Scientist: The target is large ribosomal subunit protein uL16: MLMPKRVKYRKTQRGRMKGNSGRGTDVSFGSFGLKAIEPAWITSRQIEAARVAMTRFMKRDGKIWIRIFPDKPVTKKPAETRMGSGKGSPEFWVAVVKPGRIMFEADGVPKEVATEAFRLAAKKLPIKTRFIVRPDYED

The starting nanobody, numbered sequentially along its chain: EVKLVESGGGLVQPGGSLRLSCAASGSKFILYAMGWYRQTPGKQRDLVADISSKGRTYYGDSVKGRFTISRDNTKNTVYLQMNSLKPEDTAVYYCYGQDKYARRYWGQGTQVTVSS

In silico complex, binder last:
């Protein structure tokens, strides 16, 4: 029995196969990256959970960079509460992420370690992701 | 407690130059990344440029070729040389840093205004 058809992120196969990159698809600081393949609002809590998952797994031996910033506020105000006091609900913050965006980078660990660290981080994120290796990496 | 302090903002004519500085204090360790975001009213902060502790750089598309980021690790300071400034560069510029645990720190921002 074969798996059902994949979720999208199949607009083109260009970047993976040819090392061709667009904006935000390049690994800039490290050797490895975690790329979004779906659009999403990623909350600051989700980014923190991903950070903790990676740092716990790597036991602080490698380097990690967060390449997205949760700079968009999201406000929740129940209509009845708003009428009563005018006091708003607590805000939370999101990073707006488009497909192809590198969200996290890693270096200073073997490829296998970065792969597992990013797998654990991806479990904390609300979208499908892809592991990326810098085009000039030698394994 | 890491504290980031920006300086160097101001008013400049189109085509002019400014140099921003940001010093980090209170960190016992070198920051793994430092850089600059900017924000115009009603918009999200945009990454302008950043630089790793090893000197690897990234520039946003709208500033490539005009802005140059550098850092002095002995002073824990990052610099942004902004040349050929355009009215579209008008924004509050925020210094940021990431430590070895990828925790992020922000400065209070400095205003850059480009107008004739």

Colleague: All structures and binding changes here are computational predictions, not measurements.

Scientist: What do Y32S in the binder's CDR1 and Y101R in CDR3 do?

Colleague: Predicted binding is far weaker, with no reliable pose. In the parent sequence, Y32 rests against target K63 and Y101 against target R60. An arginine at 101 may be repelled there, though either substitution could be responsible.

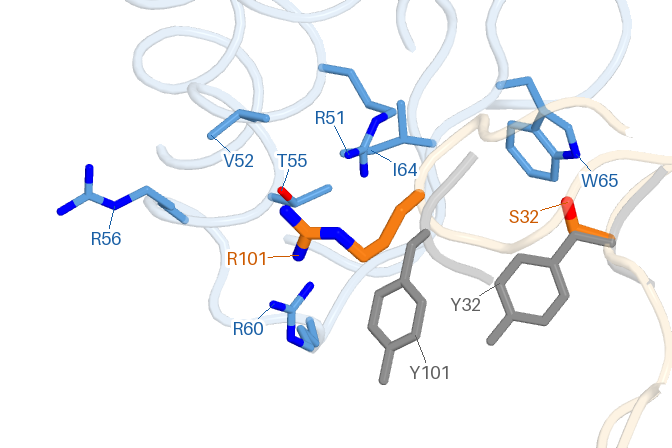
Y32S and Y101R overlaid on the parent pose near target R60 and W65, with old side chains gray, new ones orange and target residues blue. Only one of the repeated predictions is pictured each time, with dashes for its possible hydrogen bonds; the description keeps to bonds found in a majority of the models.

Scientist: What about Y32N with T57Y in CDR2?

Colleague: This ranks better and becomes the parent sequence. N32 keeps the backbone hydrogen bond to target W65 and now packs against that residue as well as K63. Y57, like the threonine, only grazes the target, so position 32 is the likelier contributor.

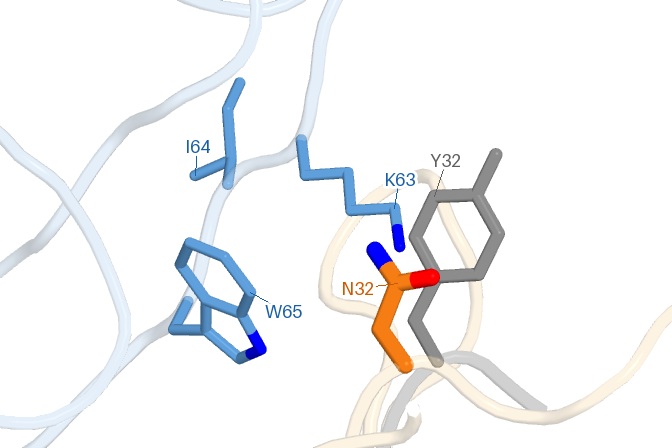
Y32N beside target K63, I64 and W65.

Scientist: And D50Y with Y58H, both in CDR2?

Colleague: They are expected to hurt badly, and the pose is uncertain. D50 lies against target F29 and forms a salt bridge with R67, which tyrosine cannot do. Y58's packing on target R23 may also suffer.

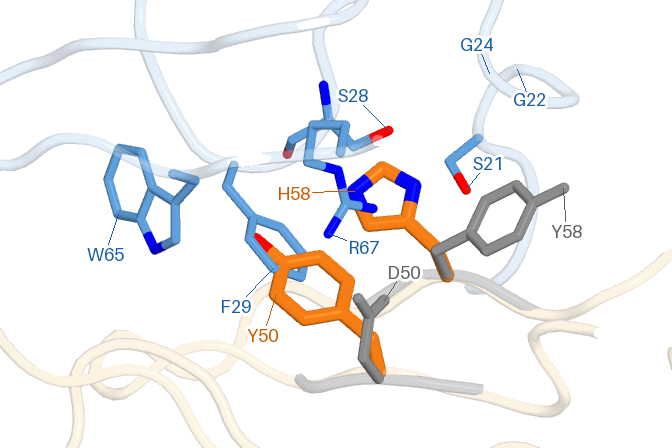
D50Y and Y58H overlaid on the parent pose near target F29 and R67.

Scientist: Suppose Y57T restores the threonine, alongside Y101D.

Colleague: The ranking is about level, so the parent sequence stays. D101 turns a hydrogen bond with target R60 into a salt bridge, while binder Q98 loses its packing on target I66. These may offset each other.

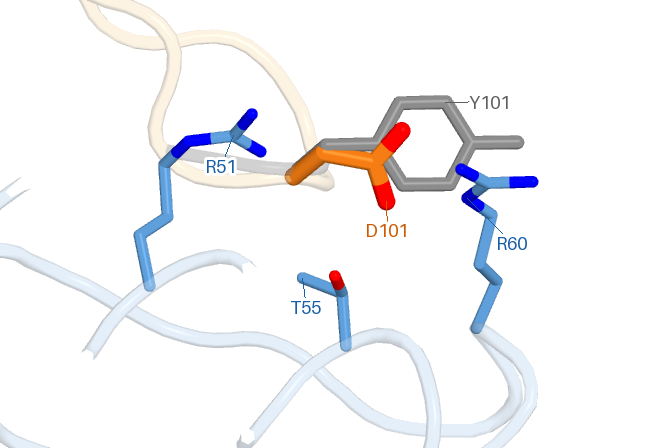
Y101D with target R51, T55 and R60.

Scientist: How do S52M and R56Q fare in CDR2?

Colleague: Far worse in the ranking, without a dependable pose. Both original residues lie against target F29. Glutamine removes a positive charge near target R134, but any relief may be outweighed by disturbed packing around the F29 ring.

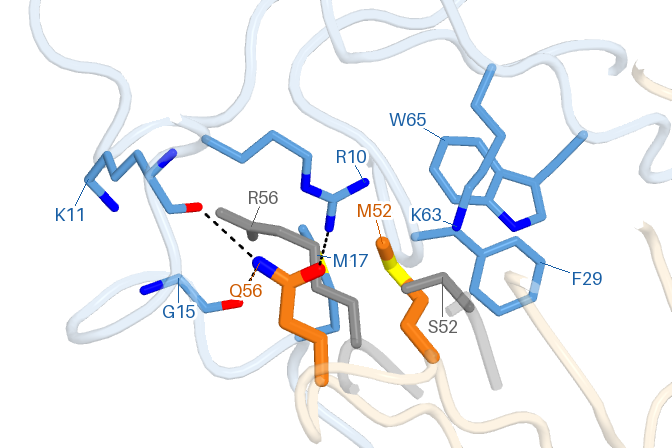
S52M and R56Q near target F29 and W65.

Scientist: What about R56W with Y101H?

Colleague: Predicted binding is much weaker, and no convincing pose emerges. Tryptophan may fit against target F29 less readily than flexible arginine, and histidine may not reach target R60 as tyrosine does.

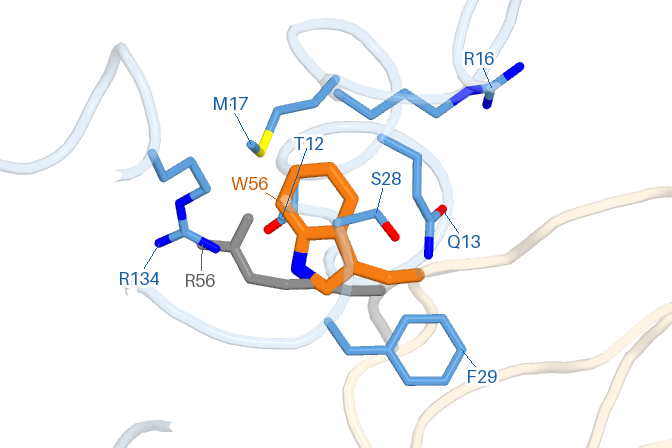
R56W near target S28, F29 and R134.

Scientist: And R103E with R104K in CDR3?

Colleague: That variant ranks far worse. E103 gains a salt bridge with target R51 but sits near the negative E48. R104 packs on target I66 and hydrogen-bonds to the I68 backbone, whereas lysine only brushes F69 and P70. Binder Q98 also loses its I66 packing. The losses plausibly outweigh the new bridge.

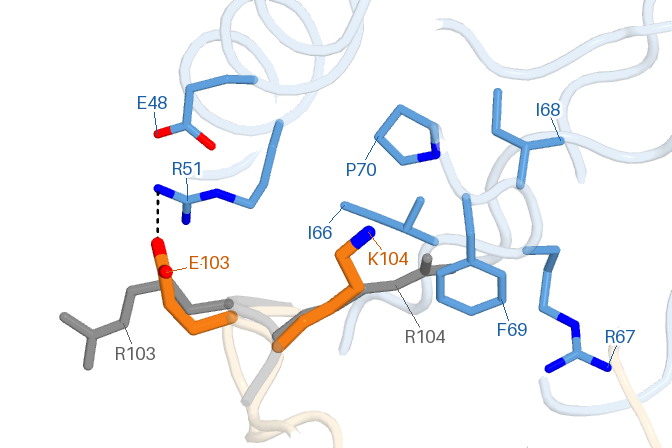
R103E and R104K with target E48, R51, I66 and I68.

Scientist: What happens with Q98F and D99F, also in CDR3?

Colleague: They are expected to hurt greatly. Q98 hydrogen-bonds to the backbone of target I66, which a phenylalanine side chain cannot do. The binder adopts a different pose, with F98 against target K63, W65, D107 and G108, and F99 hardly engaged.

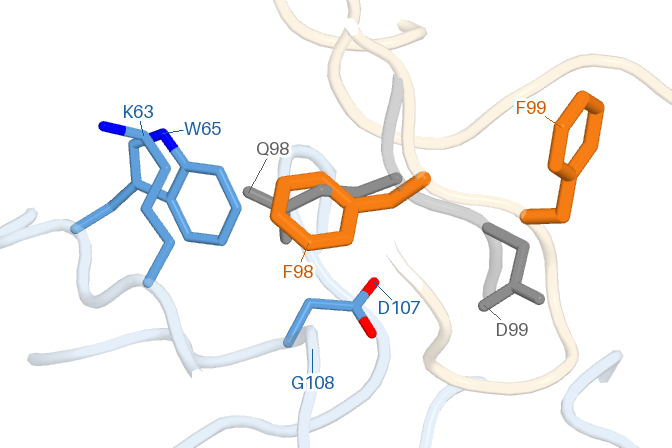
Q98F and D99F near target K63, W65 and D107, with the old binder overlaid on the new pose.

Scientist: How about D50Q with S52D?

Colleague: Predicted binding is far weaker, and the placement is unreliable. The acid moves from position 50, where it pairs with target R67, to 52, against target F29. An aromatic face is probably a poor partner for that charge.

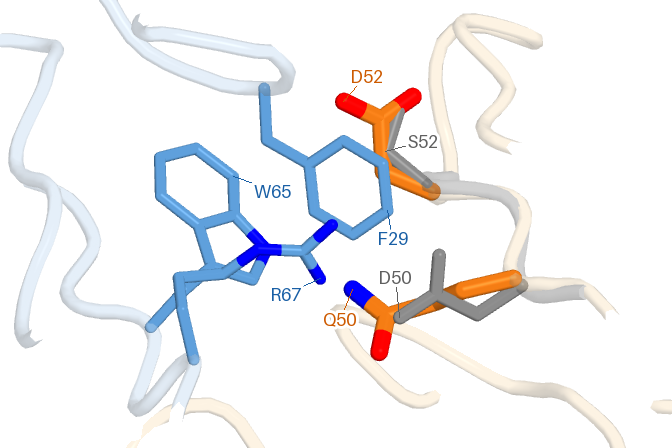
D50Q and S52D overlaid on the parent pose near target F29, W65 and R67.

Scientist: And D50L with Y57F?

Colleague: These rank much worse, with no trustworthy pose. Leucine offers no polar partner for target R67. That seems more consequential than removing the hydroxyl from Y57, which barely reaches the target.

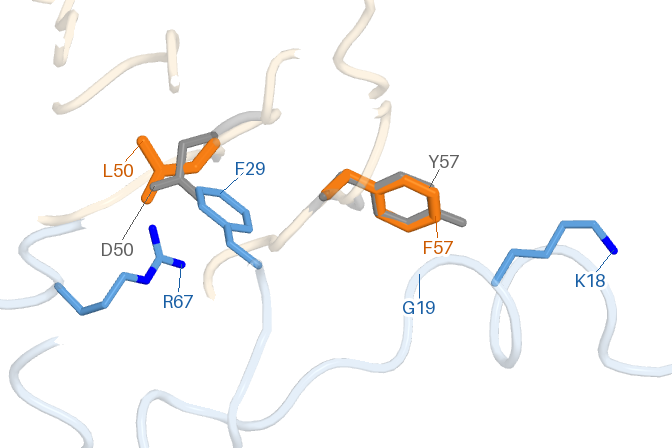
D50L and Y57F overlaid on the parent pose near target F29 and R67.

Scientist: What does I51L in CDR2 do with Y101H?

Colleague: The pair is expected to hurt a great deal. Binder position 51 only skims the target either way. H101 keeps contact with target R51 and T55 but loses the hydrogen bond to R60. Binder R56 and K100 gain contacts, so the interface hardly explains so large a drop.

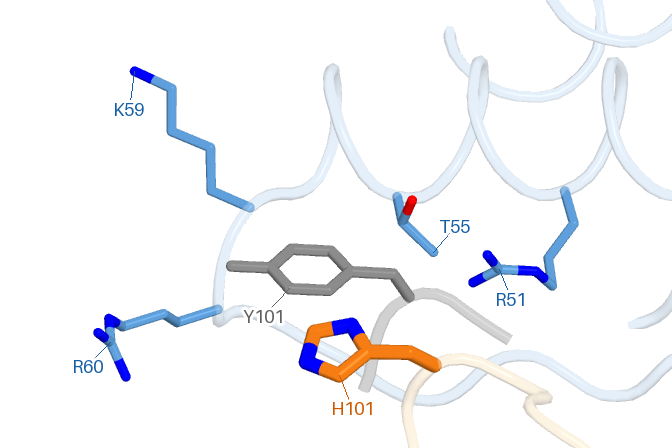
Y101H with target R51, T55 and R60.

Scientist: What about S52N with Y96S, at the base of CDR3?

Colleague: Predicted binding is stronger, and both are carried forward. N52 retains packing on target F29, hydrogen-bonds to its backbone and reaches W65. Binder Y58 gains packing on target F29 and R67, although D50 loses its salt bridge and R104 its hold on target I66 and I68. Neither residue at 96 makes steady contact, so asparagine's small polar amide is the more visible explanation.

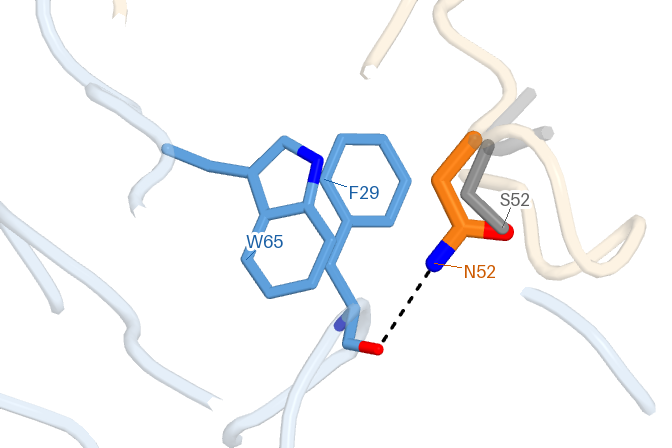
S52N with target F29 and W65.

Scientist: And N32I with I51Y?

Colleague: The variant ranks far worse and has no reliable pose. Branched isoleucine might disturb position 32's backbone hydrogen bond to target W65. Tyrosine at 51, a position with little target contact, could instead crowd the binder's own core.

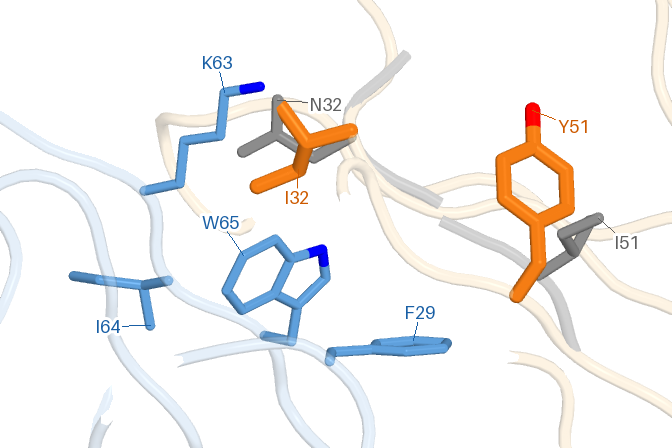
N32I and I51Y overlaid on the parent pose near target F29, K63 and W65.

Scientist: How do N52P and Y57T do?

Colleague: Predicted binding is much weaker, with the pose unresolved. Proline cannot donate N52's hydrogen bond to target F29 and may bend CDR2. In this parent sequence Y57 also packs on target G19 and shares a backbone hydrogen bond with N20, so reverting it may cost something.

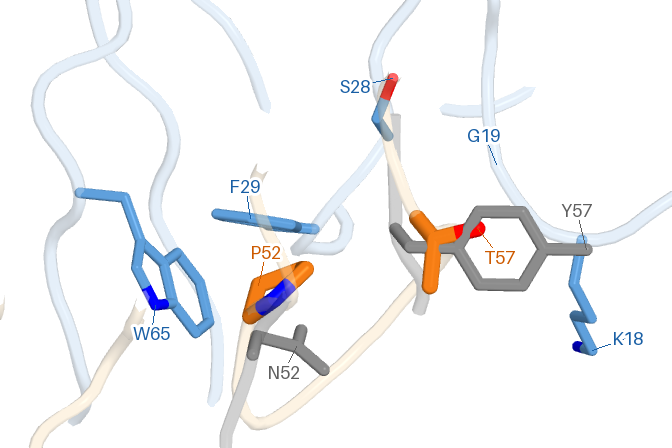
N52P and Y57T overlaid on the parent pose near target G19, F29 and W65.

Scientist: What about R56Y with R103Q?

Colleague: They are expected to hurt severely, leaving no clear pose. The two arginines sit near positive target residues, R134 and R51, but they also pack, on target F29 and R51 respectively. That packing may matter more than the repulsion.

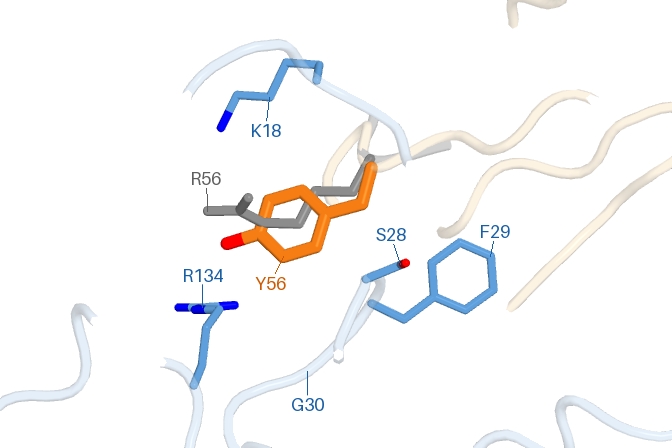
R56Y overlaid on the parent pose near target F29 and R134.

Scientist: And A33Y in CDR1 with R103W?

Colleague: Far worse in the ranking, again without a credible pose. A33 sits directly against target F29, probably leaving no room for a ring. Tryptophan could also upset position 103's fit against target R51.

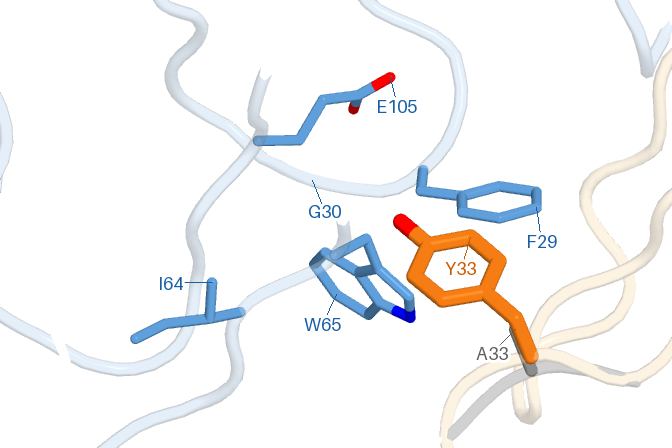
A33Y overlaid on the parent pose near target F29 and W65.

Scientist: What does Y101D do alongside R104W?

Colleague: This ranks better and becomes the parent sequence. D101 keeps the backbone hydrogen bond to target R51 and suits the positive surroundings. W104 gives up arginine's hydrogen bond to the target I66 backbone but keeps packing on F69, now with an aromatic side chain. Binder D50 regains its salt bridge, and R56 adds contacts with target S28 and R134, while Y58 leaves target F29 and R67. Neither substitution can be credited alone.

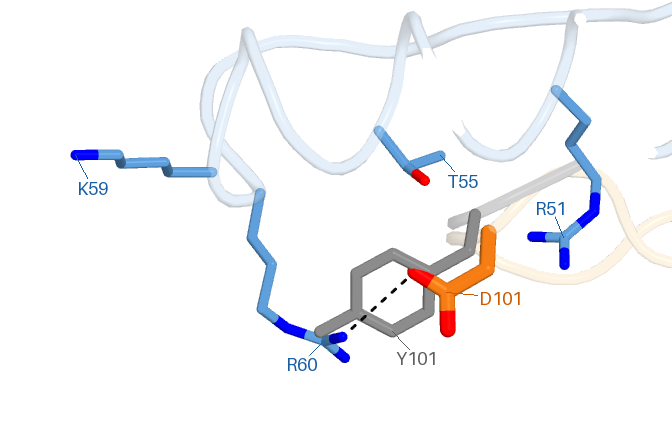
Y101D with target R51, T55 and R60.

Scientist: And D50E with R56F?

Colleague: Predicted binding is far weaker, so the parent sequence stands. E50 preserves the salt bridge with target R67, and F56 still packs on F29. However, R56's hydrogen bond to the target S28 backbone and its packing on R134 disappear, and binder A33 loses F29. Charge alone seems insufficient without the right fit.

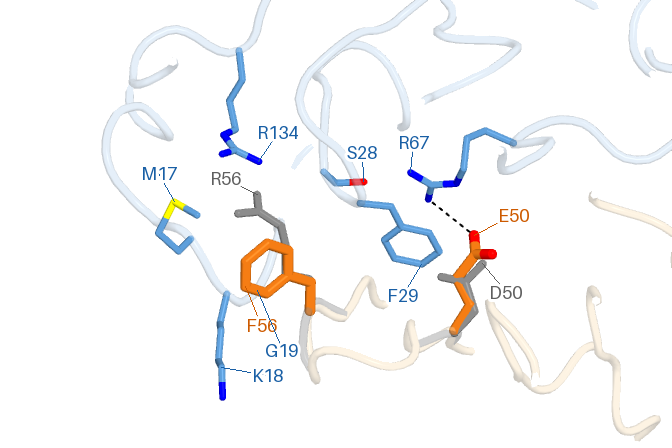
D50E and R56F near target S28, F29 and R67, with the old binder overlaid on the new pose.

Scientist: Which design is best overall?

Colleague: The one carrying Y32N, S52N, T57Y, Y96S, Y101D and R104W. It ranks far better than the start, with a confidently predicted interface: EVKLVESGGGLVQPGGSLRLSCAASGSKFILNAMGWYRQTPGKQRDLVADINSKGRYYYGDSVKGRFTISRDNTKNTVYLQMNSLKPEDTAVYYCSGQDKDARWYWGQGTQVTVSS

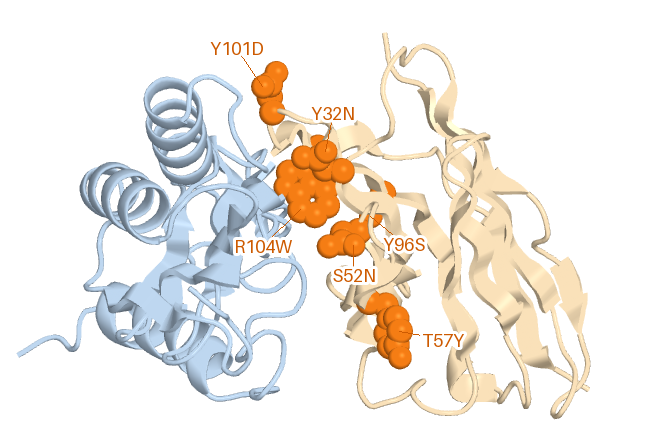
The final complex, with the target pale blue, the binder pale orange and side chains that differ from the start as orange spheres.

Scientist: So what does this target want from a binder?

Colleague: The predictions favor a close fit around target F29: small A33, D50 paired with target R67, N52 hydrogen-bonding to the backbone, and long, flexible R56. Along the target's W65 and I66, they favor N32 and Q98, which make hydrogen bonds involving the backbone. Binder A102 and R103 pack against target R51, and position 101 accepts aspartate or tyrosine. Aromatic W104 and framework W106 cover target F69, while framework Q44 meets target D71 and K72.

The predictions discourage replacing D50, R56 or R103, even where an arginine faces a like charge. They also disfavor rings at 33 or 98, methionine, aspartate or proline at 52, and histidine or arginine at 101. Since substitutions come in pairs, these preferences for individual positions remain inferences.